A CARD domain-containing protein from Unionidae, the freshwater mussels, poses a problem of mixed chemistry. Its largely helical site scatters acidic and basic side chains among aromatic and aliphatic ones, so a binder must cover nonpolar patches while complementing the charges beside them. All structures and binding changes here are predictions from a computational model, not observations.

Target, possibly one domain of the protein: MADRLPSNTVRKLVNHWGTITQNLQLNDIVGFMISDGTFTKEELAKIKRLPTSRGTEEFLYLLTKKPSRVFNSFLEALRNSNYNDIADIFDESMGLEDNGDDRQAHVFLSEQHHKMYYLQQENEMLRDEIEILMNRFRLVEEGAGKEASAIITTDMAHLARENEELKEEVRELRKKLETSSRKSKSCFLL

Starting design, an 83-residue minibinder: IEYLYKAYRKMKKTLKEAEDSGLLSEDEIKEFKKYLKEFKKELKKLEDFDDDDADERDRLYEKLGKIYIKIRKIIKPYLKRKR

Co-folded model of the target and the binder:
């Protein structure tokens, strides 16, 4: 069986998710990861299509699905690229005991990841539909009256509103992930 | 999982509209119905899943995502033809 990341390592990723995604420039380490053959071209293409912080989130999620040796390569890449402060997160021998079943952290990450992916796919479809309507609006303006243009403009406004609602939902999901990281720290205070 | 049931209902509604419109071929409608049935079947498996095996849960979500993309490929030409 493939060697999964230890639950403590996944918890450290969740606890420091915001810090890592805000401070790690993935391009600094990607060359090292490609040389080791630890990621496929398809995985890297998916990451590169995303905005920078989203690409880092996708990368970290994929790390949790890969064998532990891939995570060791990630740590080496961090140290070779002067990200020792991030690498030290995982080297700390603070003696924090695993307080139970950390499969909840894996499940939480998985569900947030898949929901965000679904919302992004729906957002892309809405953008495509808006483009179709804009093309029809252009054609109607050339050959038809103001009334047809108003109907198309109304449809575009509805789709734009739905698109903004989806963006807000994605923002709330990211906030939820950060709150889960803080919840893990509050167990320390008990 | 509620968002996936919402997606299912939206796609089911779109299927009815597409059938009534005649803008999709008989083969396209048949394929849409097939994938929609598969989507609901896998969604019920995810709902009934109470094993905490994260890898199997991810596999179910990935399969639902693939079916969703196949359905969206049918919906996109319908939307282009609609007006």
């Amino acid at each position: 069986m493939a060697d999964r990341l230890p639950s403590n390592t996944v918890r450290k990723l969740v606890n420091h998710w915001g810090t890592i995604t805000q401070n790690l420039q993935l391009n600094d380490i990607v060359g090292f990861m490609i040389s080791d053959g630890t990621f496929t071209k398809e995985e890297l293409a998916k990451i590169k299509r995303l905005p920078t912080s989203r690409g880092t989130e996708e990368f970290l999620y994929l790390l949790t699905k890969k064998p532990s040796r891939v995570f060791n390569s990630f740590l080496e890449a961090l140290r070779n690229s002067n990200y020792n402060d991030i690498a030290d997160i995982f080297d700390e021998s603070m003696g924090l005991e695993d307080n139970g079943d950390d499969r909840q952290a894996h499940v939480f990450l998985s569900e947030q990841h898949h929901k965000m992916y679904y919302l992004q796919q729906e957002n892309e479809m809405l953008r495509d539909e808006i483009e179709i309507l804009m093309n029809r609006f252009r054609l109607v303006e050339e050959g038809a009256g103001k009334e047809a243009s108003a109907i198309i403009t109304t449809d575009m406004a509805h789709l734009a509103r739905e698109n903004e609602e989806l963006k807000e939902e994605v923002r709330e999901l990211r906030k939820k992930l950060e709150t889960s990281s803080r919840k893990s720290k509050s167990c320390f205070l008990l | 999982i509620e968002y996936l049931y919402k997606a299912y209902r939206k796609m089911k509604k779109t299927l009815k509209e597409a059938e009534d419109s005649g803008l999709l071929s008989e083969d396209e409608i048949k394929e849409f119905k097939k994938y929609l049935k598969e989507f609901k079947k896998e969604l019920k498996k995810l709902e009934d899943f109470d094993d905490d095996d994260a890898d199997e849960r991810d596999r179910l979500y990935e399969k639902l995502g693939k079916i969703y993309i196949k359905i969206r490929k049918i919906i996109k030409p319908y939307l282009k033809r609609k007006r």

Each variant is made from, and compared with, the parent sequence, meaning the best design so far. Edited positions always belong to the binder.

## Variant 1

Problem: Does the variant with R to Q at position 57, Y to F at 68 and I to H at 75 lose affinity for the target?

Solution: No, predicted affinity is preserved, and the parent sequence stays. All lie in helix 3. Q57 gives up arginine's salt bridge to target E111, while F68 extends its packing from target Y118 to Q121 and M125, and H75 still rests on M125. Loss and gain may cancel.

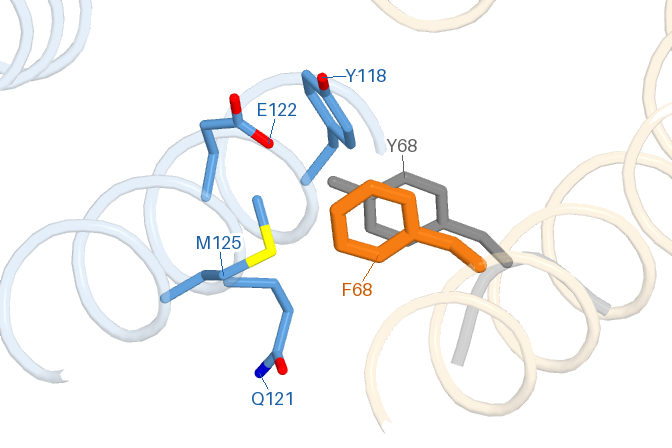
Y to F at position 68 near target Y118, Q121, E122 and M125, with the old side chain gray, the new one orange and target residues blue. Here and below, any dashes link polar atoms that lie close in one sampled model; the discussion ignores those that don't recur across predictions.

## Variant 2

Problem: What do R to V at position 72 and I to V at 75 do to the strength of the complex?

Solution: They are predicted to weaken it. Both original side chains lie against target M125. Valine may be too short to cover that methionine, but the variant cannot be placed reliably enough to tell.

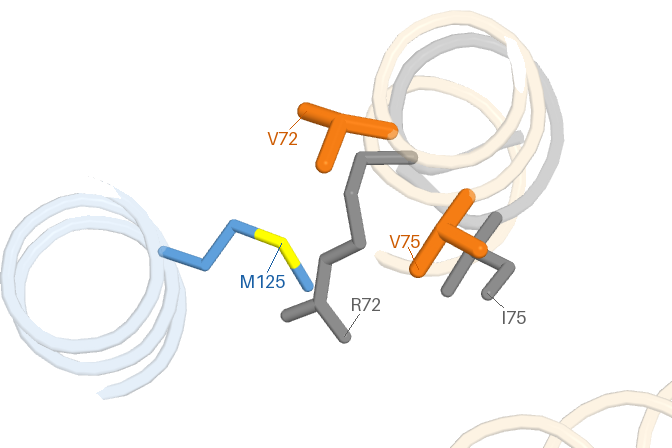
R to V at position 72 and I to V at 75, with target M125.

## Variant 3

Problem: Should E to Q at position 62, I to V at 75 and L to P at 79 together be considered a gain-of-binding variant?

Solution: No, it loses predicted binding, and its placement is uncertain. In the parent sequence, E62 grazes target H114, I75 meets M125, and L79 leans on E129 while its backbone hydrogen-bonds to R136. Proline could distort helix 3, though no edit is tested alone.

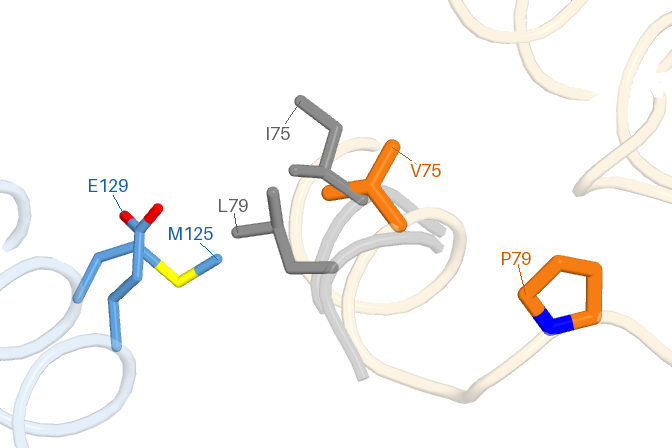
L to P at position 79 and I to V at 75, laid onto the parent sequence's pose, with target M125 and E129.

## Variant 4

Problem: Does the variant with D to Q at position 55, D to Y at 58 and Y to K at 68 lose affinity?

Solution: Yes, affinity is predicted to fall, and no dependable binding geometry emerges. The original aspartates pair with target K65, D58 also hydrogen-bonds to target Y61, S110 and H114, and Y68 lies against Y118. Removing the acids plausibly dismantles this polar network.

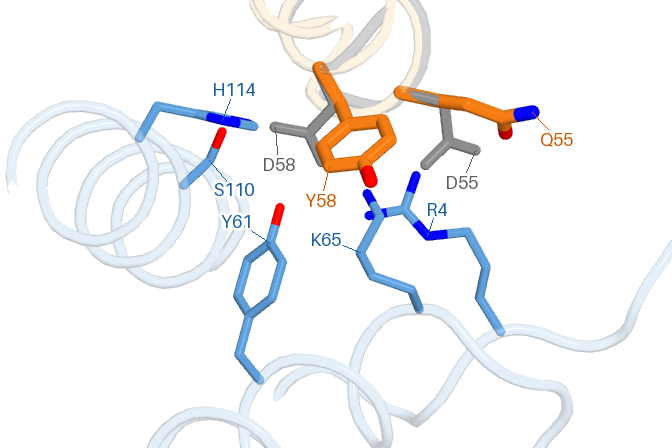
D to Y at position 58 and D to Q at 55, laid onto the parent sequence's pose, with target R4, Y61, K65, S110 and H114.

## Variant 5

Problem: What does A to L at position 54 do to the strength of the complex?

Solution: It strengthens the modelled complex, giving a new parent sequence. Early in helix 3, alanine only brushes the target, whereas leucine settles against target R103 and H106. Its longer nonpolar chain probably fills space beside the arginine's carbon stem and the histidine ring. Binder Y3 also gains a hydrogen bond to the backbone of target K115.

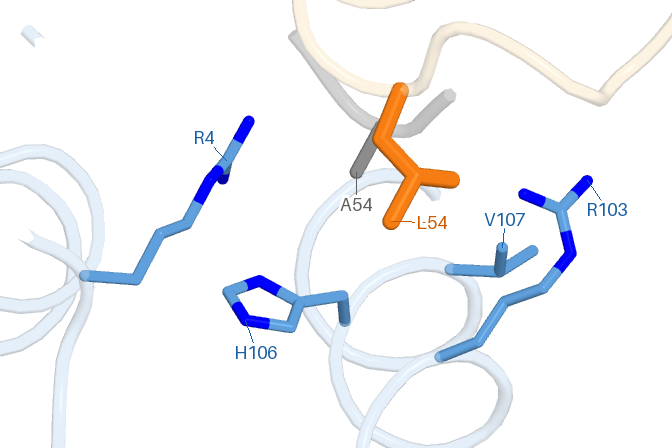
A to L at position 54, with target R4, R103, H106 and V107.

## Variant 6

Problem: Do D to E at position 55, E to T at 62 and L to Q at 79 make a gain-of-binding variant?

Solution: No, computed binding declines. D55 now pairs with target R4, and the longer glutamate loses that salt bridge despite its identical charge. Position 62 remains marginal, and Q79 adds a hydrogen bond to target E129. The lost pairing is a likely cost, suggesting that reach matters alongside charge.

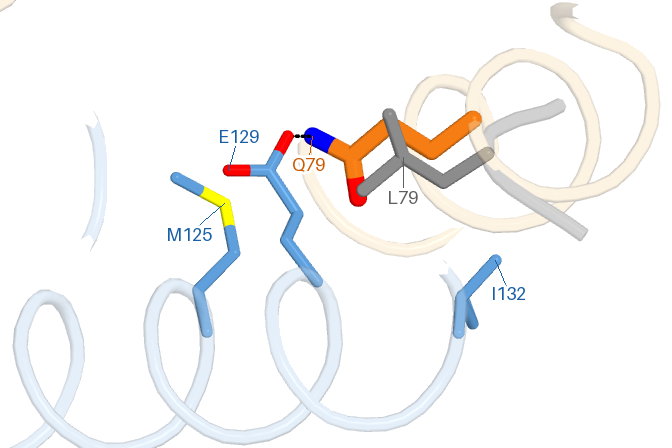
L to Q at position 79, with target M125, E129 and I132.

## Variant 7

Problem: Does the variant with R to S at position 81 lose affinity?

Solution: No, expected affinity holds, and the parent sequence is retained. At the end of helix 3, arginine only skims target R136, and serine makes no lasting contact, so little seems to be at stake.

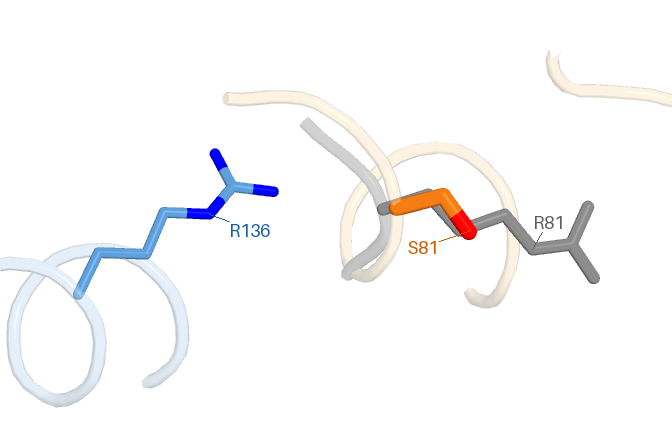
R to S at position 81, with target R136.

## Variant 8

Problem: What do E to I at position 62 and K to A at 82 do to the complex?

Solution: They weaken it greatly in the prediction, leaving its arrangement uncertain. E62 lightly touches target K65 and H114, and K82, in the tail, bonds to target R136 through backbone atoms that alanine also has. These contacts do not explain so large a loss.

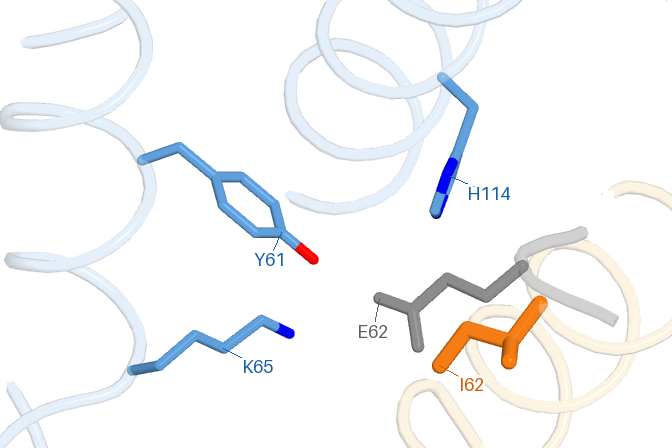
E to I at position 62, with target Y61, K65 and H114.

## Variant 9

Problem: Should G to H at position 65 with R to P at 83 be considered a gain-of-binding variant?

Solution: Yes, it gains predicted binding and becomes the parent sequence. Glycine in helix 3 offers no steady contact, whereas histidine hydrogen-bonds to target H114 and packs against H114 and Y117. Position 83 stays at the fringe of target R136. A polar ring suits these aromatic neighbours and is the likelier cause, although the edits are not separated.

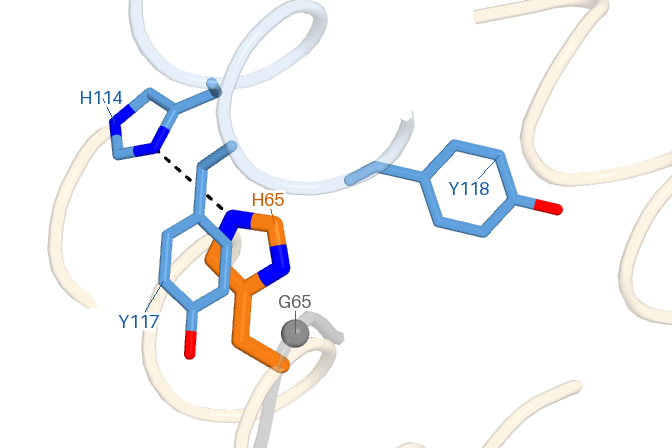
G to H at position 65, with target H114, Y117 and Y118.

## Variant 10

Problem: Does the variant with K to I at position 80 lose affinity?

Solution: No, modelled affinity is about the same, and the edit is not kept. Both side chains rest on target I132, suggesting that either hydrocarbon surface serves.

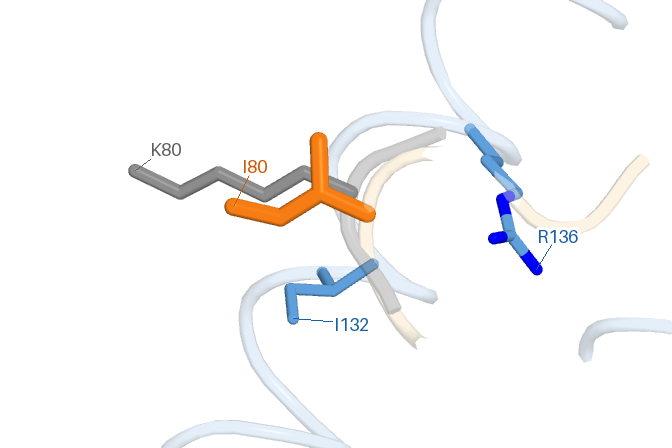
K to I at position 80, with target I132 and R136.

## Variant 11

Problem: What do D to T at position 52, Y to K at 68 and R to W at 72 do to the complex?

Solution: They are predicted to strengthen it, and all carry forward. K68 still packs on target Y118 and turns tyrosine's hydrogen bond with E122 into a salt bridge. W72 gives up arginine's polar links to target Q121 and E124 but spreads across M125 and D128. Loop position 52 loses a faint contact with target R103. Charge pairing and a broad ring may both help. K68 also appears in variant 4, so that loss may stem from the aspartate edits.

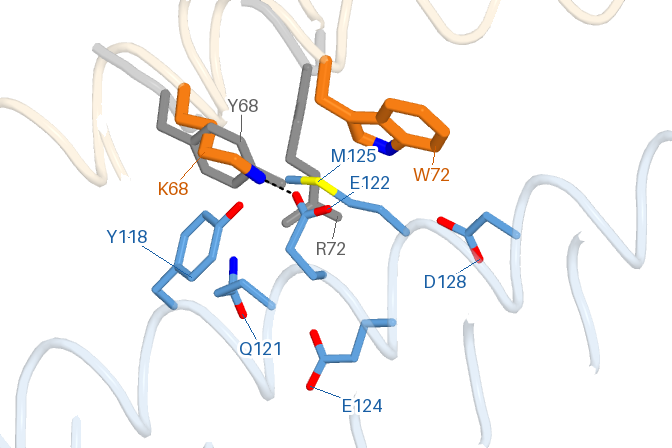
R to W at position 72 and Y to K at 68, with target Y118, Q121, E122, E124, M125 and D128.

## Variant 12

Problem: Do F to T at position 49, L to A at 64 and K to I at 80 make a gain-of-binding variant?

Solution: Yes, computed binding improves, and this is the next parent sequence. Loop position 49 and helix position 64 have no steady target contact before or after, and I80 stays on target I132, an edit that was neutral alone. Elsewhere packing shifts, with binder L4 reaching target Y118 and L54 reaching V107. The binder may seat differently, but contacts at the edited positions do not explain the gain.

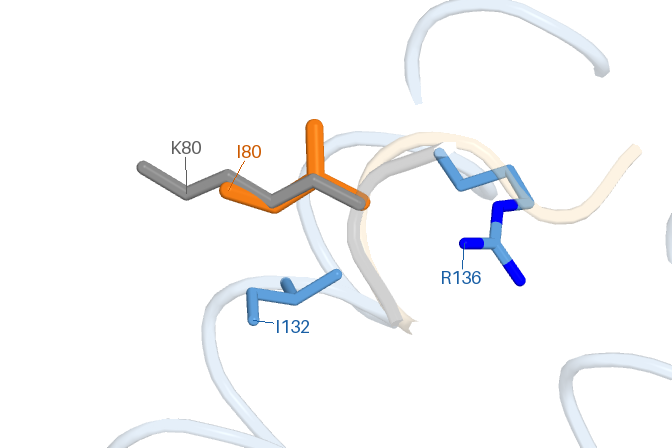
K to I at position 80, with target I132 and R136.

## Variant 13

Problem: Does the variant with L to K at position 54 and K to Q at 68 lose affinity?

Solution: Yes, predicted affinity drops sharply. Leucine nestles among target R4, R103, H106 and V107, whereas lysine hydrogen-bonds to T64 and H106 but brings positive charge close to R4. Q68 keeps contact with target Y118 but loses the salt bridge to E122. Repulsion, lost packing and lost pairing could all contribute.

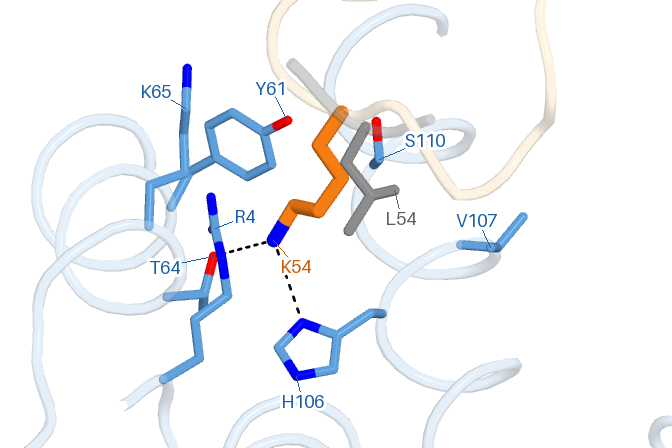
L to K at position 54, with target residues including R4, T64, H106 and V107.

## Variant 14

Problem: What does R to K at position 57 do to the strength of the complex?

Solution: Nothing notable is predicted, so the parent sequence stands. Lysine preserves the salt bridge to target E111, which apparently accepts either base.

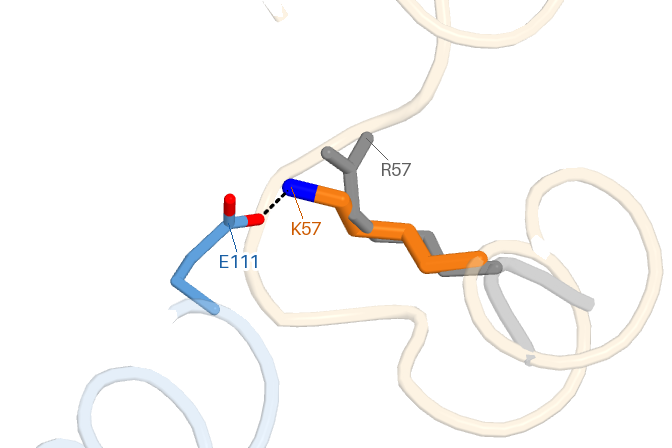
R to K at position 57, with target E111.

## Variant 15

Problem: Should Y to L at position 3 be considered a gain-of-binding variant?

Solution: No, it loses modelled binding. In helix 1, both residues pack on target K115 and Y118, but leucine lacks tyrosine's hydrogen bond to the K115 backbone. New contacts, including a backbone hydrogen bond to Y118, seem not to replace the ring and its hydroxyl.

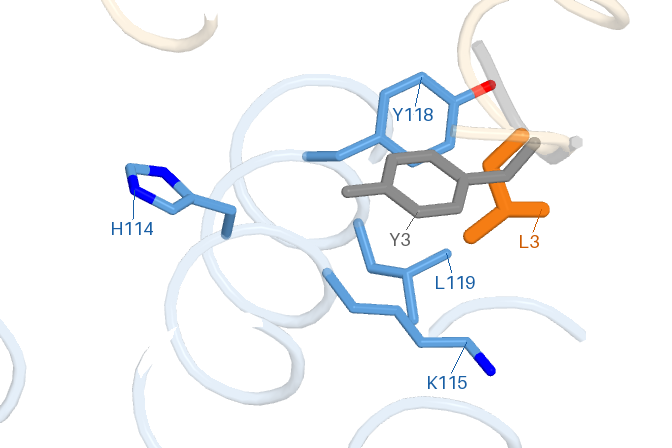
Y to L at position 3, with target H114, K115, Y118 and L119.

## Variant 16

Problem: Does the variant with K to R at position 10, D to N at 51 and P to V at 83 lose affinity?

Solution: No, predicted affinity is preserved, and the parent sequence remains. In helix 1, position 10 switches its salt bridge from target E162 to E122. N51 packs on target V107 and V83 on L133 and R136, but binder L79 and K82 lose their backbone bonds to R136. The exchanges appear to balance.

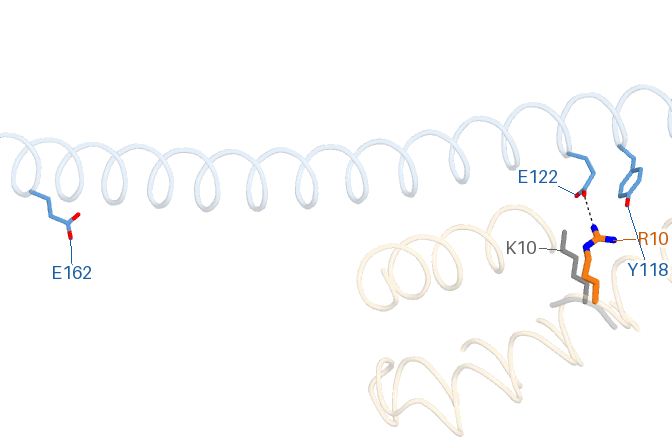
K to R at position 10, with target Y118, E122 and E162.

## What the target wants

The best design is variant 12, predicted to bind far better than the start, with a confidently modelled interface: IEYLYKAYRKMKKTLKEAEDSGLLSEDEIKEFKKYLKEFKKELKKLEDTDDTDLDERDRLYEKAHKIKIKIWKIIKPYLIRKP

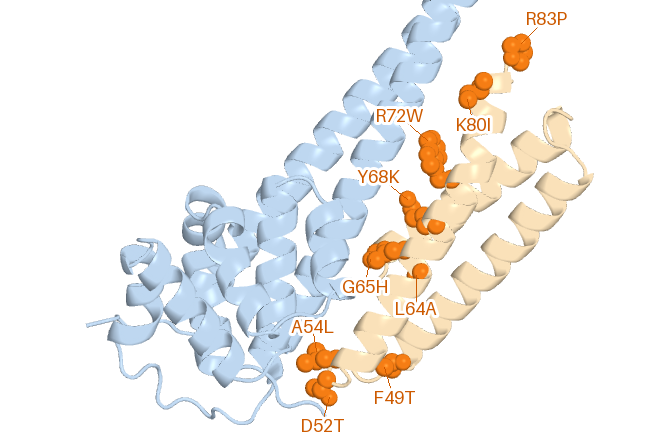
The whole final complex, target pale blue and binder pale orange, with side chains that differ from the start as orange spheres.

The predictions favor a helix 3 that alternates packing with matched charges. Leucine at binder position 54, the only gain from a lone edit, fills the patch around target R103, H106 and V107. Aspartates at 55 and 58 face target R4 and K65, and either base at 57 meets E111, as does binder Y61. Further along, the favored set is a polar ring at 65 against target Y117 and Y118, lysine at 68 for E122, a broad ring at 72 over M125, and hydrocarbon at 79 and 80 near E129 and I132. Helix 1 supplies tyrosine at 3 for target K115 and Y118, and a base at 10 for a nearby glutamate.

The predictions disfavor leucine at 3. From combined edits, and so less certainly, they also disfavor positive charge at 54, valines at 72 and 75, proline at 79, and replacing D55, D58 or E62, which pairs with target K46 in the final model.